# Redesigning a Nanobody Against a Bacterial Isomerase

Our target is 5-carboxymethyl-2-hydroxymuconate Delta-isomerase, from Neisseria sp. 3986.

The target's sequence: MPHLMVEISAGLAVDETKLLADLAQALYDSGEFVLGDIKSRLYRADVSLVGTGGGGQDFIAVRLLLLAGRTDAVKQALAQAVLAVLGGLPFDCKPQYSVEVVELSPLYRKA

The starting nanobody, numbered straight along its chain: QVQLQESGGGLVQAGGSLRLSCAASGNTSGINSMGWYRQAPGKEREFVAAIFGSGLTVYADSVKGRFTISRDNAKNTVYLQMNSLKPEDTAVYYCASLSPDYWGQGTQVTVSS

Backbone model:
Amino acid sequence: MPHLMVEISAGLAVDETKLLADLAQALYDSGEFVLGDIKSRLYRADVSLVGTGGGGQDFIAVRLLLLAGRTDAVKQALAQAVLAVLGGLPFDCKPQYSVEVVELSPLYRKA
Amino acid sequence: QVQLQESGGGLVQAGGSLRLSCAASGNTSGINSMGWYRQAPGKEREFVAAIFGSGLTVYADSVKGRFTISRDNAKNTVYLQMNSLKPEDTAVYYCASLSPDYWGQGTQVTVSS
Repeated sequence: MPHLMVEISAGLAVDETKLLADLAQALYDSGEFVLGDIKSRLYRADVSLVGTGGGGQDFIAVRLLLLAGRTDAVKQALAQAVLAVLGGLPFDCKPQYSVEVVELSPLYRKA
Repeated sequence: QVQLQESGGGLVQAGGSLRLSCAASGNTSGINSMGWYRQAPGKEREFVAAIFGSGLTVYADSVKGRFTISRDNAKNTVYLQMNSLKPEDTAVYYCASLSPDYWGQGTQVTVSS
């Protein structure tokens, strides 16, 4: 049960569906998740700015929300797997990449 | 129970190479993903490399292109080939399974300038 949340800067040209599929595949390849449990979505900012502006700088920020109980070792490796997928993207001007692994609250529920 | 034992550490000059080994013993049937971590004096333990059950490998940026993680499933052994070593690679290197979380005792790597 992970939620994969991808936020991208307003002007970034990327194949959105393929990016989500490649990220989900890397998470599945870790052996940590059932493929059908990985829920992915992408948000494109309506307006985005890096620093005070100047233009042209893009970003991709990924948050991986997962149930508590995994070790720091596993979470670090998962974050690096996400970064590896991002680093392989074929951009002429590379976006700034960030990945955060977040444990869900013990109050988290699903049906 | 799983036991992880690192070997291959030592003293090496900058630019040199070392190969670390991590042998897993016990009931290893549930272990699919393995990693290497390191801790320098006065610093937090940091991720170095991992190999997932699928064969996917990932690396910290500081070692990418210089270090290679690999696995021999017949021997239940994971390797870290470390090339072009730098003094900043000096640390205790730990082998770990990623899920469930088992850790080795660590092996010292010292890179002299």

Everything I say about structure and binding comes from computational prediction; none of it has been measured.

## CDR3 and its neighbours in CDR2

The first variant makes three edits: Tyr59Ser in CDR2, and Leu98Phe and Ser99Arg in CDR3. In the starting design, binder Tyr59 lightly meets target Gln80, Leu98 rests against target Ala73, and Ser99 grazes target Glu32 and Val74. Carrying these three edits, the binder is predicted to be badly impaired in binding relative to the working design, which is still the starting one. The model finds no dependable placement, so there are no new contacts to read. Arg99 could in principle attract Glu32, but any such pull is evidently not enough here, and the three edits can't be separated.

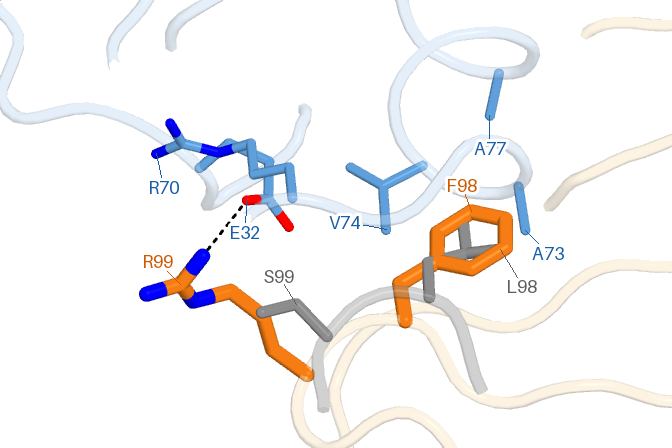
Leu98Phe and Ser99Arg in close-up, with the old side chains gray, the new ones orange, and target residues Glu32, Arg70, Ala73, Val74 and Ala77 blue. Here and below, any dashes link polar atoms that lie close in one sampled model; the discussion ignores those that don't recur across predictions.

The next variant combines Val58Leu in CDR2 with Ser99Arg and Asp101Leu in CDR3. Binder Val58 lies against target Gln80 and Ala81, Ser99 is the same light toucher as before, and Asp101 sits against target Thr71. For this triple variant, the predicted binding affinity declines sharply. Again the pose is unreliable. One plausible contributor is Leu101, which swaps a charged side chain for a greasy one beside polar Thr71, but the blame stays shared.

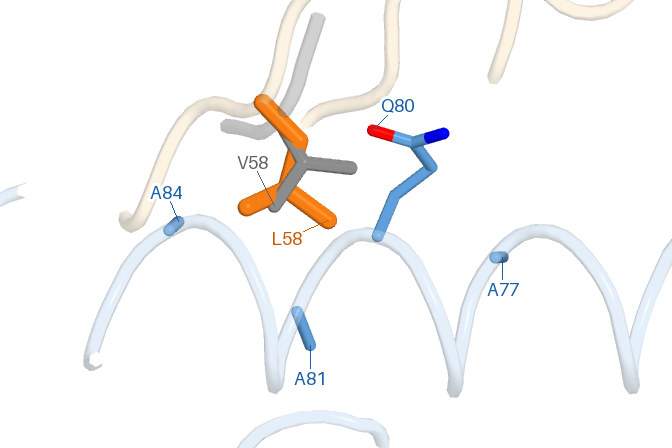
Val58Leu in close-up, with target residues Ala77, Gln80, Ala81 and Ala84.

Now a single edit at that same CDR3 position: Ser99Asn. The old serine only grazes target Glu32 and Val74. With Ser99Asn installed, the binder is predicted to prove superior to the working design. Asn99 now rests properly against Val74. The likely reason is size: asparagine is larger than serine, and it stays uncharged. Asn99 is carried forward.

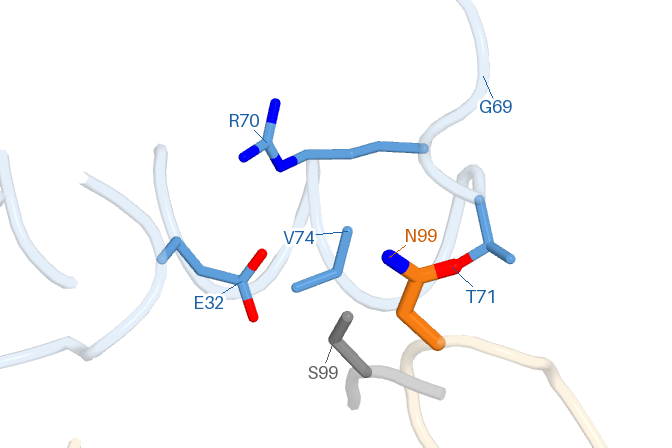
Ser99Asn in close-up, with target residues Glu32, Gly69, Arg70, Thr71 and Val74.

## CDR2 at Asp29 and Ser30, and a return to CDR3

We move to CDR2, with Phe52Tyr and Ser54Asp together. Binder Phe52 nestles against target Ser30, Ala77 and Leu78. Binder Ser54 uses its side chain to hydrogen-bond the backbone of target Asp29, and also lies against that residue. Adding both edits to the binder should, according to the model, make binding much weaker. No trustworthy pose emerges. Asp54 would bring a negative charge up to the negatively charged Asp29, which probably hurts, though Phe52Tyr may be just as responsible.

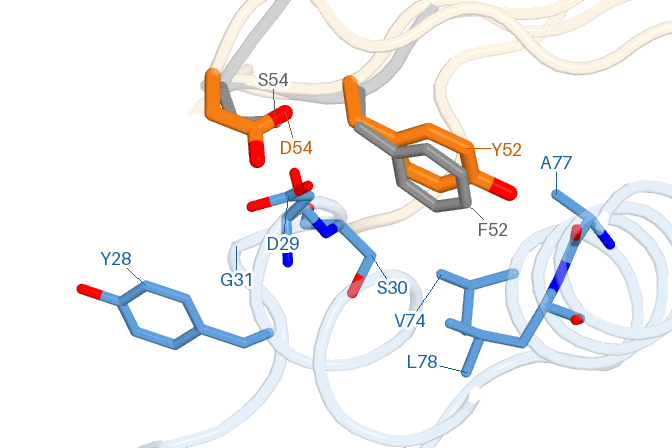
Phe52Tyr and Ser54Asp, the variant laid onto the earlier design's pose, with target residues Tyr28, Asp29, Ser30, Gly31, Val74, Ala77 and Leu78.

Back in CDR3, the next edit is Leu98Met, one greasy side chain for another. Binder Leu98 sits against target Ala73 and Val74, and its backbone hydrogen-bonds to target Thr71. Following Leu98Met, this binder is predicted to bind the target far more weakly. Yet Met98 keeps Ala73 and Val74 and adds Ala77. What goes missing is the backbone hydrogen bond to Thr71. That may contribute, but the contacts don't fully account for so large a drop.

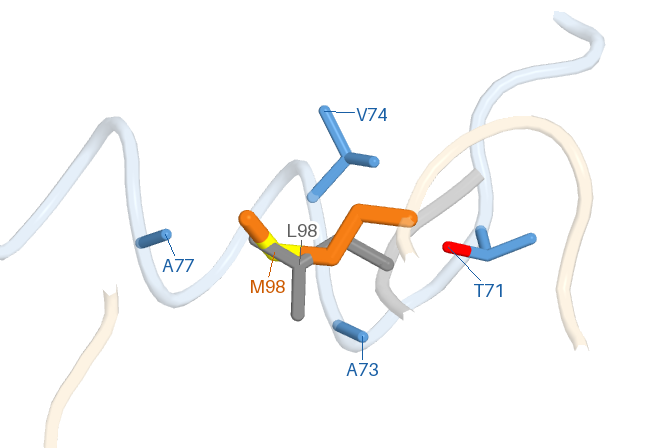
Leu98Met in close-up, with target residues Thr71, Ala73, Val74 and Ala77.

The next variant pairs two CDR2 edits, Leu56Tyr and Tyr59Arg. Binder Leu56 lies against target Asp29, while Tyr59 has only a light touch on target Gln80. Swapped into the working design, the pair is predicted to boost binding to the target. Tyr56 reaches Ala26, Asp29 and Ser30, and Arg59 touches Gln80 as lightly as tyrosine did. Nearby, Phe52 gains Glu32, and Ser54 adds a hydrogen bond to the backbone of Ser30. There are losses too: binder Tyr37 lets go of Ala73, and Asn99 of Val74. The broader reach of Tyr56 is a likely help, but the edits came together, so neither gets sole credit. Both join Asn99 in the working design.

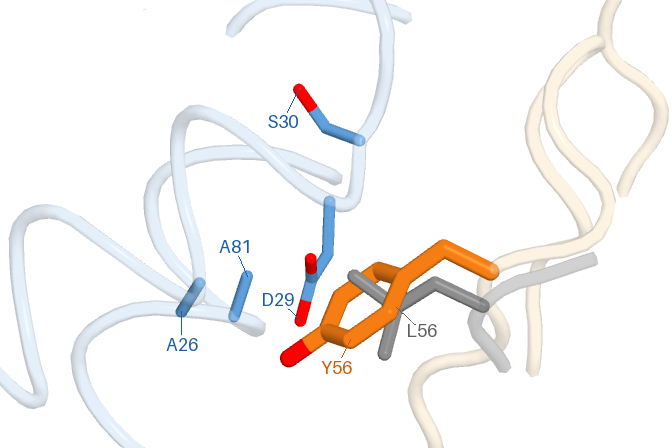
Leu56Tyr in close-up, with target residues Ala26, Asp29, Ser30 and Ala81.

## Where CDR1 meets CDR3

Two CDR3 edits come next, Leu98Glu and Pro100Phe. Binder Leu98 is still against target Ala73 and Val74, with its backbone bonded to Thr71. Pro100 has no steady contact with the target. Carrying both edits, the binder is predicted to be severely impaired in binding relative to the working design. The placement is unreliable. A charged glutamate where leucine met two greasy residues is a likely cost, but Phe100 can't be cleared.

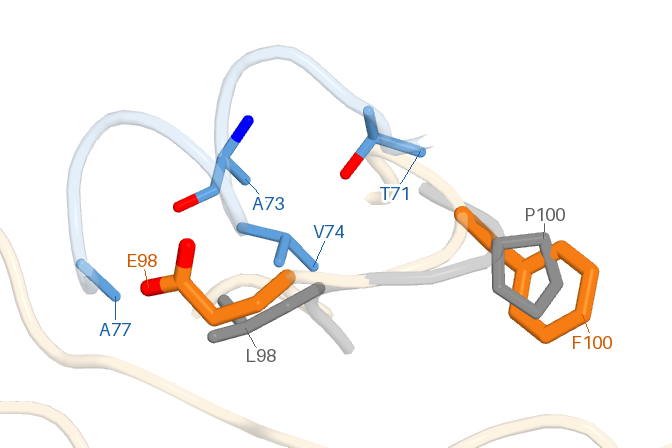
Leu98Glu and Pro100Phe in close-up, with target residues Thr71, Ala73, Val74 and Ala77.

This time Pro100Phe is paired with Ser33Ala in CDR1, and Leu98 stays. Binder Ser33 makes slight contact with target Glu32; Pro100, as we saw, has no steady partner. For the Ser33Ala and Pro100Phe variant, the predicted binding affinity declines, though not as drastically as in the previous one. Ala33 has no steady contact, and Phe100 only brushes Thr71. Tyr37 gains a hydrogen bond to target Gln76, while Asn99 loses its contact with Thr71. Perhaps Phe100 finds too little to rest on here, but the pair doesn't tell us which edit matters.

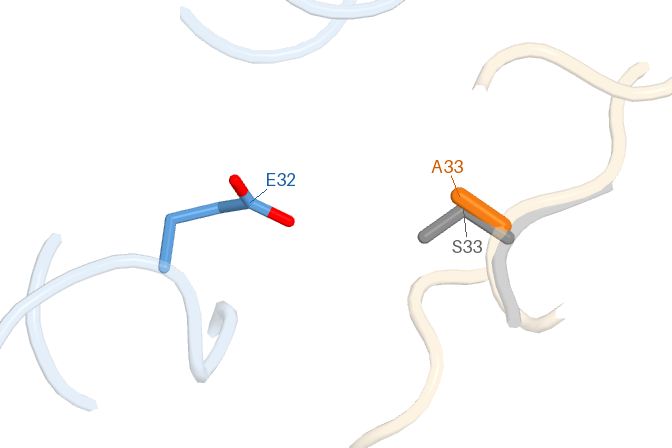
Ser33Ala in close-up, with target residue Glu32.

## CDR2 beside Asp29 and Ser30

The next variant edits both loops: Tyr56Phe in CDR2 and Asn99Gly in CDR3. Binder Tyr56 lies against target Ala26, Asp29 and Ser30, and Asn99 against target Thr71. With both edits installed, the binder is predicted to prove far inferior. Phe56 keeps Ala26 and Asp29 but not Ser30, and Gly99 merely grazes Thr71 and Val74. Tyr37 regains Ala73, yet Phe52 loses Glu32 and Ser54 loses its bond to Ser30. Glycine has no side chain to replace what asparagine offered, a likely part of the loss, but Phe56 came along with it.

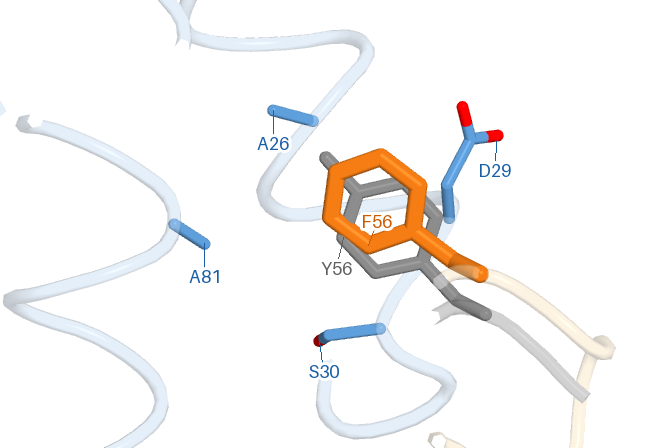
Tyr56Phe in close-up, with target residues Ala26, Asp29, Ser30 and Ala81.

Now Ser54Asn, alone. In the working design, the side chain of binder Ser54 hydrogen-bonds to the backbone of both target Asp29 and Ser30. Asparagine can also hydrogen-bond, so it's worth a guess. Adding Ser54Asn to the binder should, by prediction, make binding much weaker. Asn54 keeps the bond at Asp29 but drops the one at Ser30, and neighbouring Tyr56 loses Ala26. Asparagine is bulkier than serine, which may be what disturbs this spot.

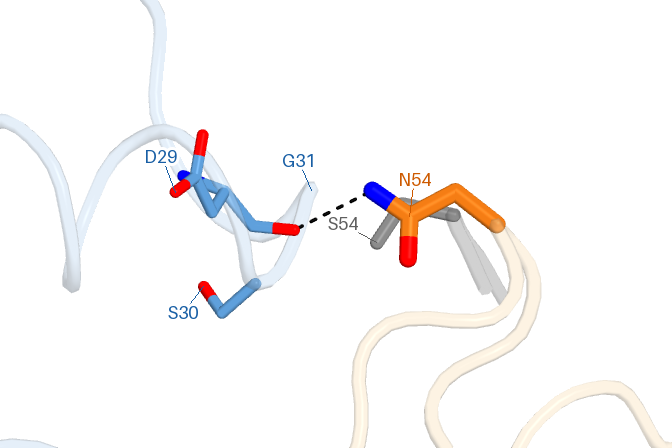
Ser54Asn in close-up, with target residues Asp29, Ser30 and Gly31.

Position 54 changes again, with Ser54Gly, alongside Asp101Glu in CDR3. Ser54 holds the same two backbone hydrogen bonds, and binder Asp101 barely reaches target Thr71. Following these edits, this binder is predicted to bind the target much more weakly. Gly54 has no steady contact, as expected of a residue with no side chain to bond with. Glu101 does settle against Ala73, and Asn99 against Val74, while Phe47 loses Gln76 and Phe52 loses Glu32. The missing serine bonds are the likelier problem, though this pair doesn't prove it.

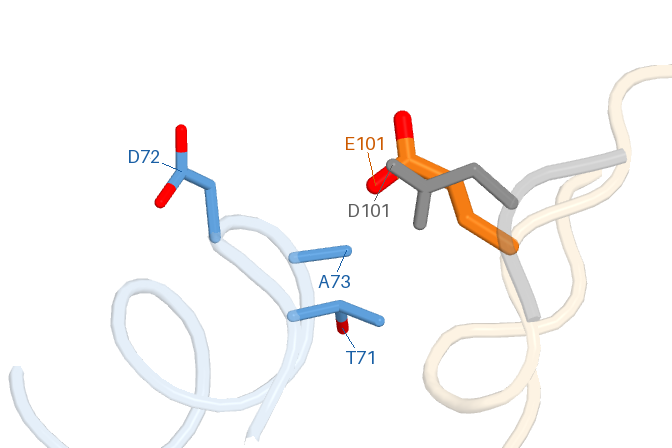
Asp101Glu in close-up, with target residues Thr71, Asp72 and Ala73.

## The Glu32 side

Three edits follow: Ser33Ala in CDR1, Arg59Leu in CDR2 and Leu98Glu in CDR3. Binder Ser33 lightly touches target Glu32, Arg59 lightly touches target Gln80, and Leu98 has its familiar place against Ala73 and Val74, with the backbone bond to Thr71. Swapped into the working design, this trio is predicted to impair binding to the target severely. The model offers no reliable pose. Placing a charge at Leu98's greasy contacts is again a reasonable suspect, but only a suspect among three.

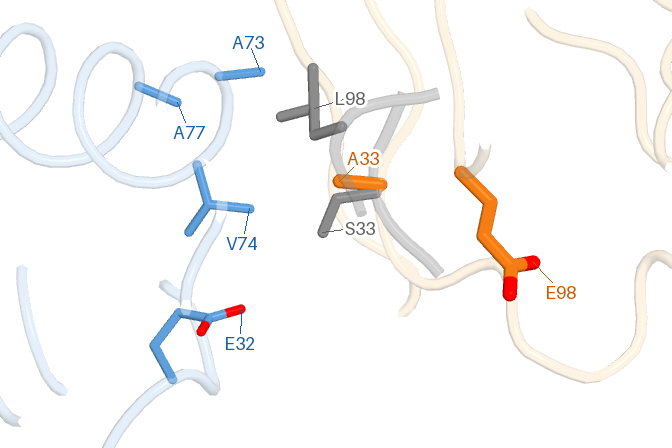
Leu98Glu and Ser33Ala, the variant laid onto the earlier design's pose, with target residues Glu32, Ala73, Val74 and Ala77.

Next comes a lone edit in CDR2, Phe52Leu. Binder Phe52 now touches target Ser30, Glu32, Ala77 and Leu78, a wide footprint for one side chain. Carrying Phe52Leu, the binder is predicted to be greatly impaired in binding relative to the working design. Its placement is no longer dependable. Leucine is still greasy, but it is smaller and has no aromatic ring, so it probably can't cover the same four residues.

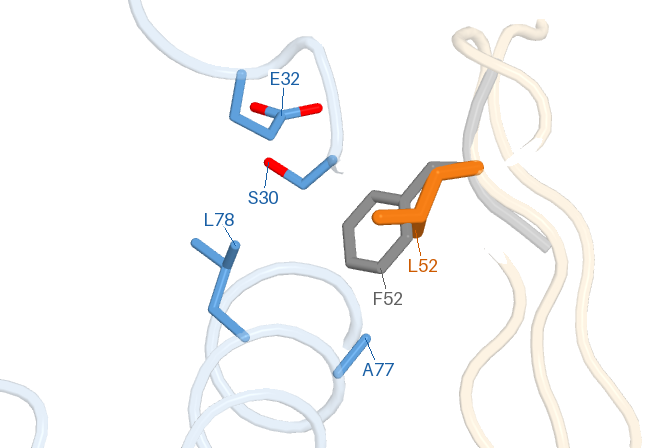
Phe52Leu, the variant laid onto the earlier design's pose, with target residues Ser30, Glu32, Ala77 and Leu78.

The same position is edited to tyrosine in the next variant, Phe52Tyr, together with Ser33Glu in CDR1. Phe52 has the four contacts just listed, and Ser33 its light touch on target Glu32. For the Ser33Glu and Phe52Tyr variant, the predicted binding affinity declines steeply, with no dependable pose. Glu33 would put one negative charge near another at Glu32, a likely penalty, but Phe52Tyr is confounded with it.

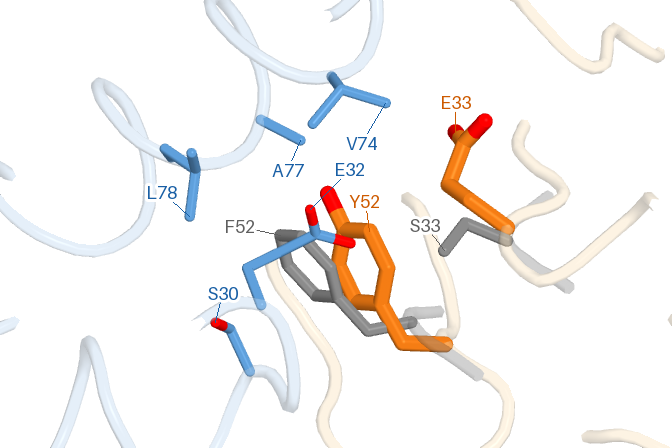
Phe52Tyr and Ser33Glu, the variant laid onto the earlier design's pose, with target residues Ser30, Glu32, Val74, Ala77 and Leu78.

## The edge by Thr71

At the CDR3 edge we have Asp101Ser. In the working design, binder Asp101 has just a faint contact with target Thr71. With Asp101Ser installed, the binder is predicted to prove about equivalent. Ser101 makes no steady contact. The original touch was so slight that there was probably little to lose. The working design keeps Asp101.

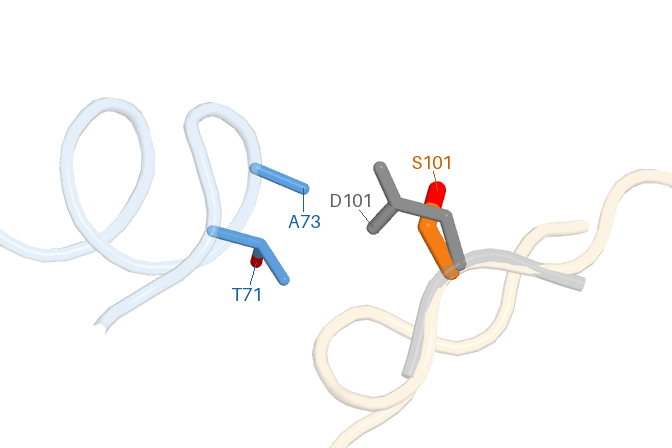
Asp101Ser in close-up, with target residues Thr71 and Ala73.

Ser33Ala now appears by itself. Binder Ser33, remember, lightly touches target Glu32. Adding Ser33Ala to the binder should, the model says, make binding weaker. Ala33 has no steady contact, even though Tyr37 gains a hydrogen bond to Gln76 and Asn99 settles on Val74. Losing a polar group near charged Glu32 may matter, but those gains mean the contacts don't really explain the result.

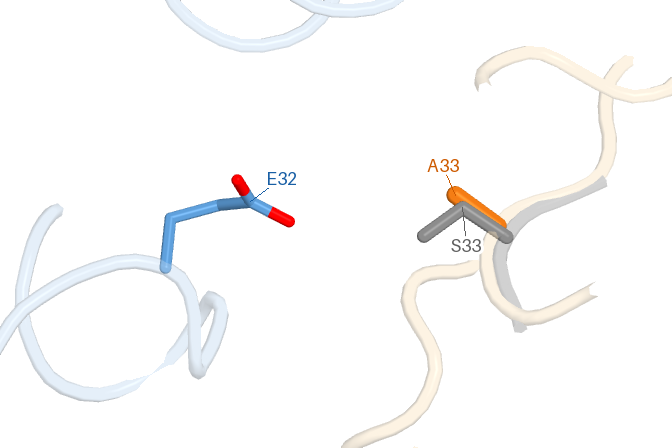
Ser33Ala in close-up, with target residue Glu32.

Next, Tyr56Ile in CDR2 is combined with Asp101Gln in CDR3. Binder Tyr56 covers target Ala26, Asp29 and Ser30; Asp101 faintly touches Thr71. Following both edits, this binder is predicted to bind the target about as strongly as before. Ile56 keeps only Asp29, while Gln101 rests against Thr71 and hydrogen-bonds to it. Tyr37 regains Ala73, and Phe52 and Ser54 shed some contacts as Phe52 picks up Asp29. Gains and losses may simply offset each other. Neither edit is carried forward.

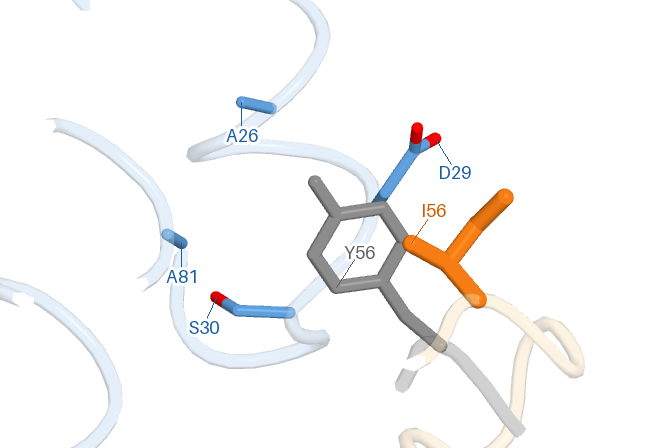
Tyr56Ile in close-up, with target residues Ala26, Asp29, Ser30 and Ala81.

## Phe52 and the CDR3 loop

Here is Phe52Tyr on its own. Binder Phe52 still spans target Ser30, Glu32, Ala77 and Leu78. Swapped into the working design, the Phe52Tyr change is predicted to impair binding to the target badly, and the pose is lost. Tyrosine keeps the aromatic ring, so the likely trouble is its added polar hydroxyl among contacts that include greasy Ala77 and Leu78. This edit alone is enough to do the predicted damage.

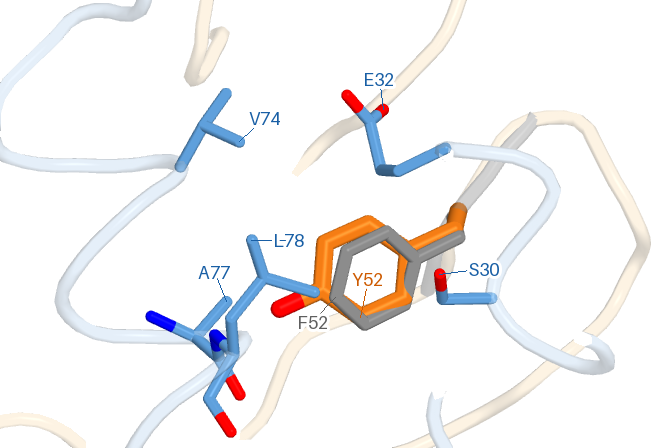
Phe52Tyr, the variant laid onto the earlier design's pose, with target residues Ser30, Glu32, Val74, Ala77 and Leu78.

Now three edits we have met before, in a new combination: Ser33Ala, Leu98Glu and Pro100Phe. Binder Ser33 touches target Glu32 lightly, Leu98 sits against Ala73 and Val74 with its backbone bonded to Thr71, and Pro100 has no steady contact. Carrying all three, the binder is predicted to be improved in binding relative to the working design.

Ala33 now rests against Ala73 and Val74. Glu98 lies against Thr71 instead, and its backbone pairs with the backbones of Asp72 and Ala73. Phe100 covers Asp72, Ala73 and Gln76, with a backbone hydrogen bond to Asp72. Asn99 also bonds to the backbone of Asp72. Phe47 loses Gln76 and Tyr56 loses Ala26. A likely reading is that small, greasy Ala33 takes over Leu98's old contacts, leaving the charged glutamate beside polar Thr71. All three edits are carried forward.

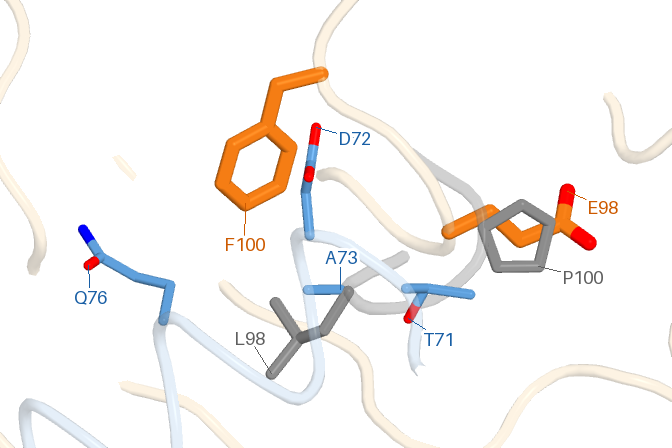
Leu98Glu and Pro100Phe, the old binder laid onto the new pose, with target residues Thr71, Asp72, Ala73 and Gln76.

## The best design

That last variant is the overall best, and it is predicted to bind far more strongly than the starting nanobody. It carries Ser33Ala, Leu56Tyr, Tyr59Arg, Leu98Glu, Ser99Asn and Pro100Phe.

The best design's sequence: QVQLQESGGGLVQAGGSLRLSCAASGNTSGINAMGWYRQAPGKEREFVAAIFGSGYTVRADSVKGRFTISRDNAKNTVYLQMNSLKPEDTAVYYCASENFDYWGQGTQVTVSS

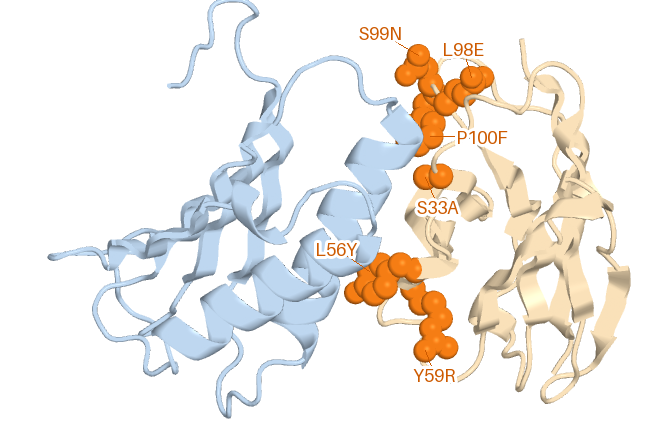
The whole final complex, target pale blue and binder pale orange, with the side chains that differ from the start shown as orange spheres.

## What this target wants from a binder

The predictions favor phenylalanine at binder position 52, against target Ser30, Glu32, Ala77 and Leu78. Leucine and tyrosine each fail there alone, so the position seems to want a full aromatic ring without a hydroxyl.

They favor serine at 54, small and able to hydrogen-bond to the backbone of Asp29 and Ser30. Asparagine fails alone; aspartate and glycine fail in company.

In CDR3, asparagine at 99 is favored over serine. Arginine and glycine appear only in losing combinations, so they are best avoided, with some doubt.

Positions 33, 98 and 100 should be treated as a set. Alanine at 33 is predicted to hurt alone, and Glu98 with Phe100 fails without it, yet all three together help. Ala33 with Phe100 also falls short while Leu98 remains. The broad lesson is that an edit rejected in one setting may deserve another look in a different one.

Position 56 looks more forgiving. Tyrosine arrives in a winning pair, and isoleucine holds level beside Gln101. Position 101 tolerates serine, so it is a poor place to look for gains. Arg59 is acceptable, but its own contribution is unknown.

Finally, the predictions advise against adding negative charge near Asp29 or Glu32, although both attempts included Phe52Tyr, which is damaging by itself.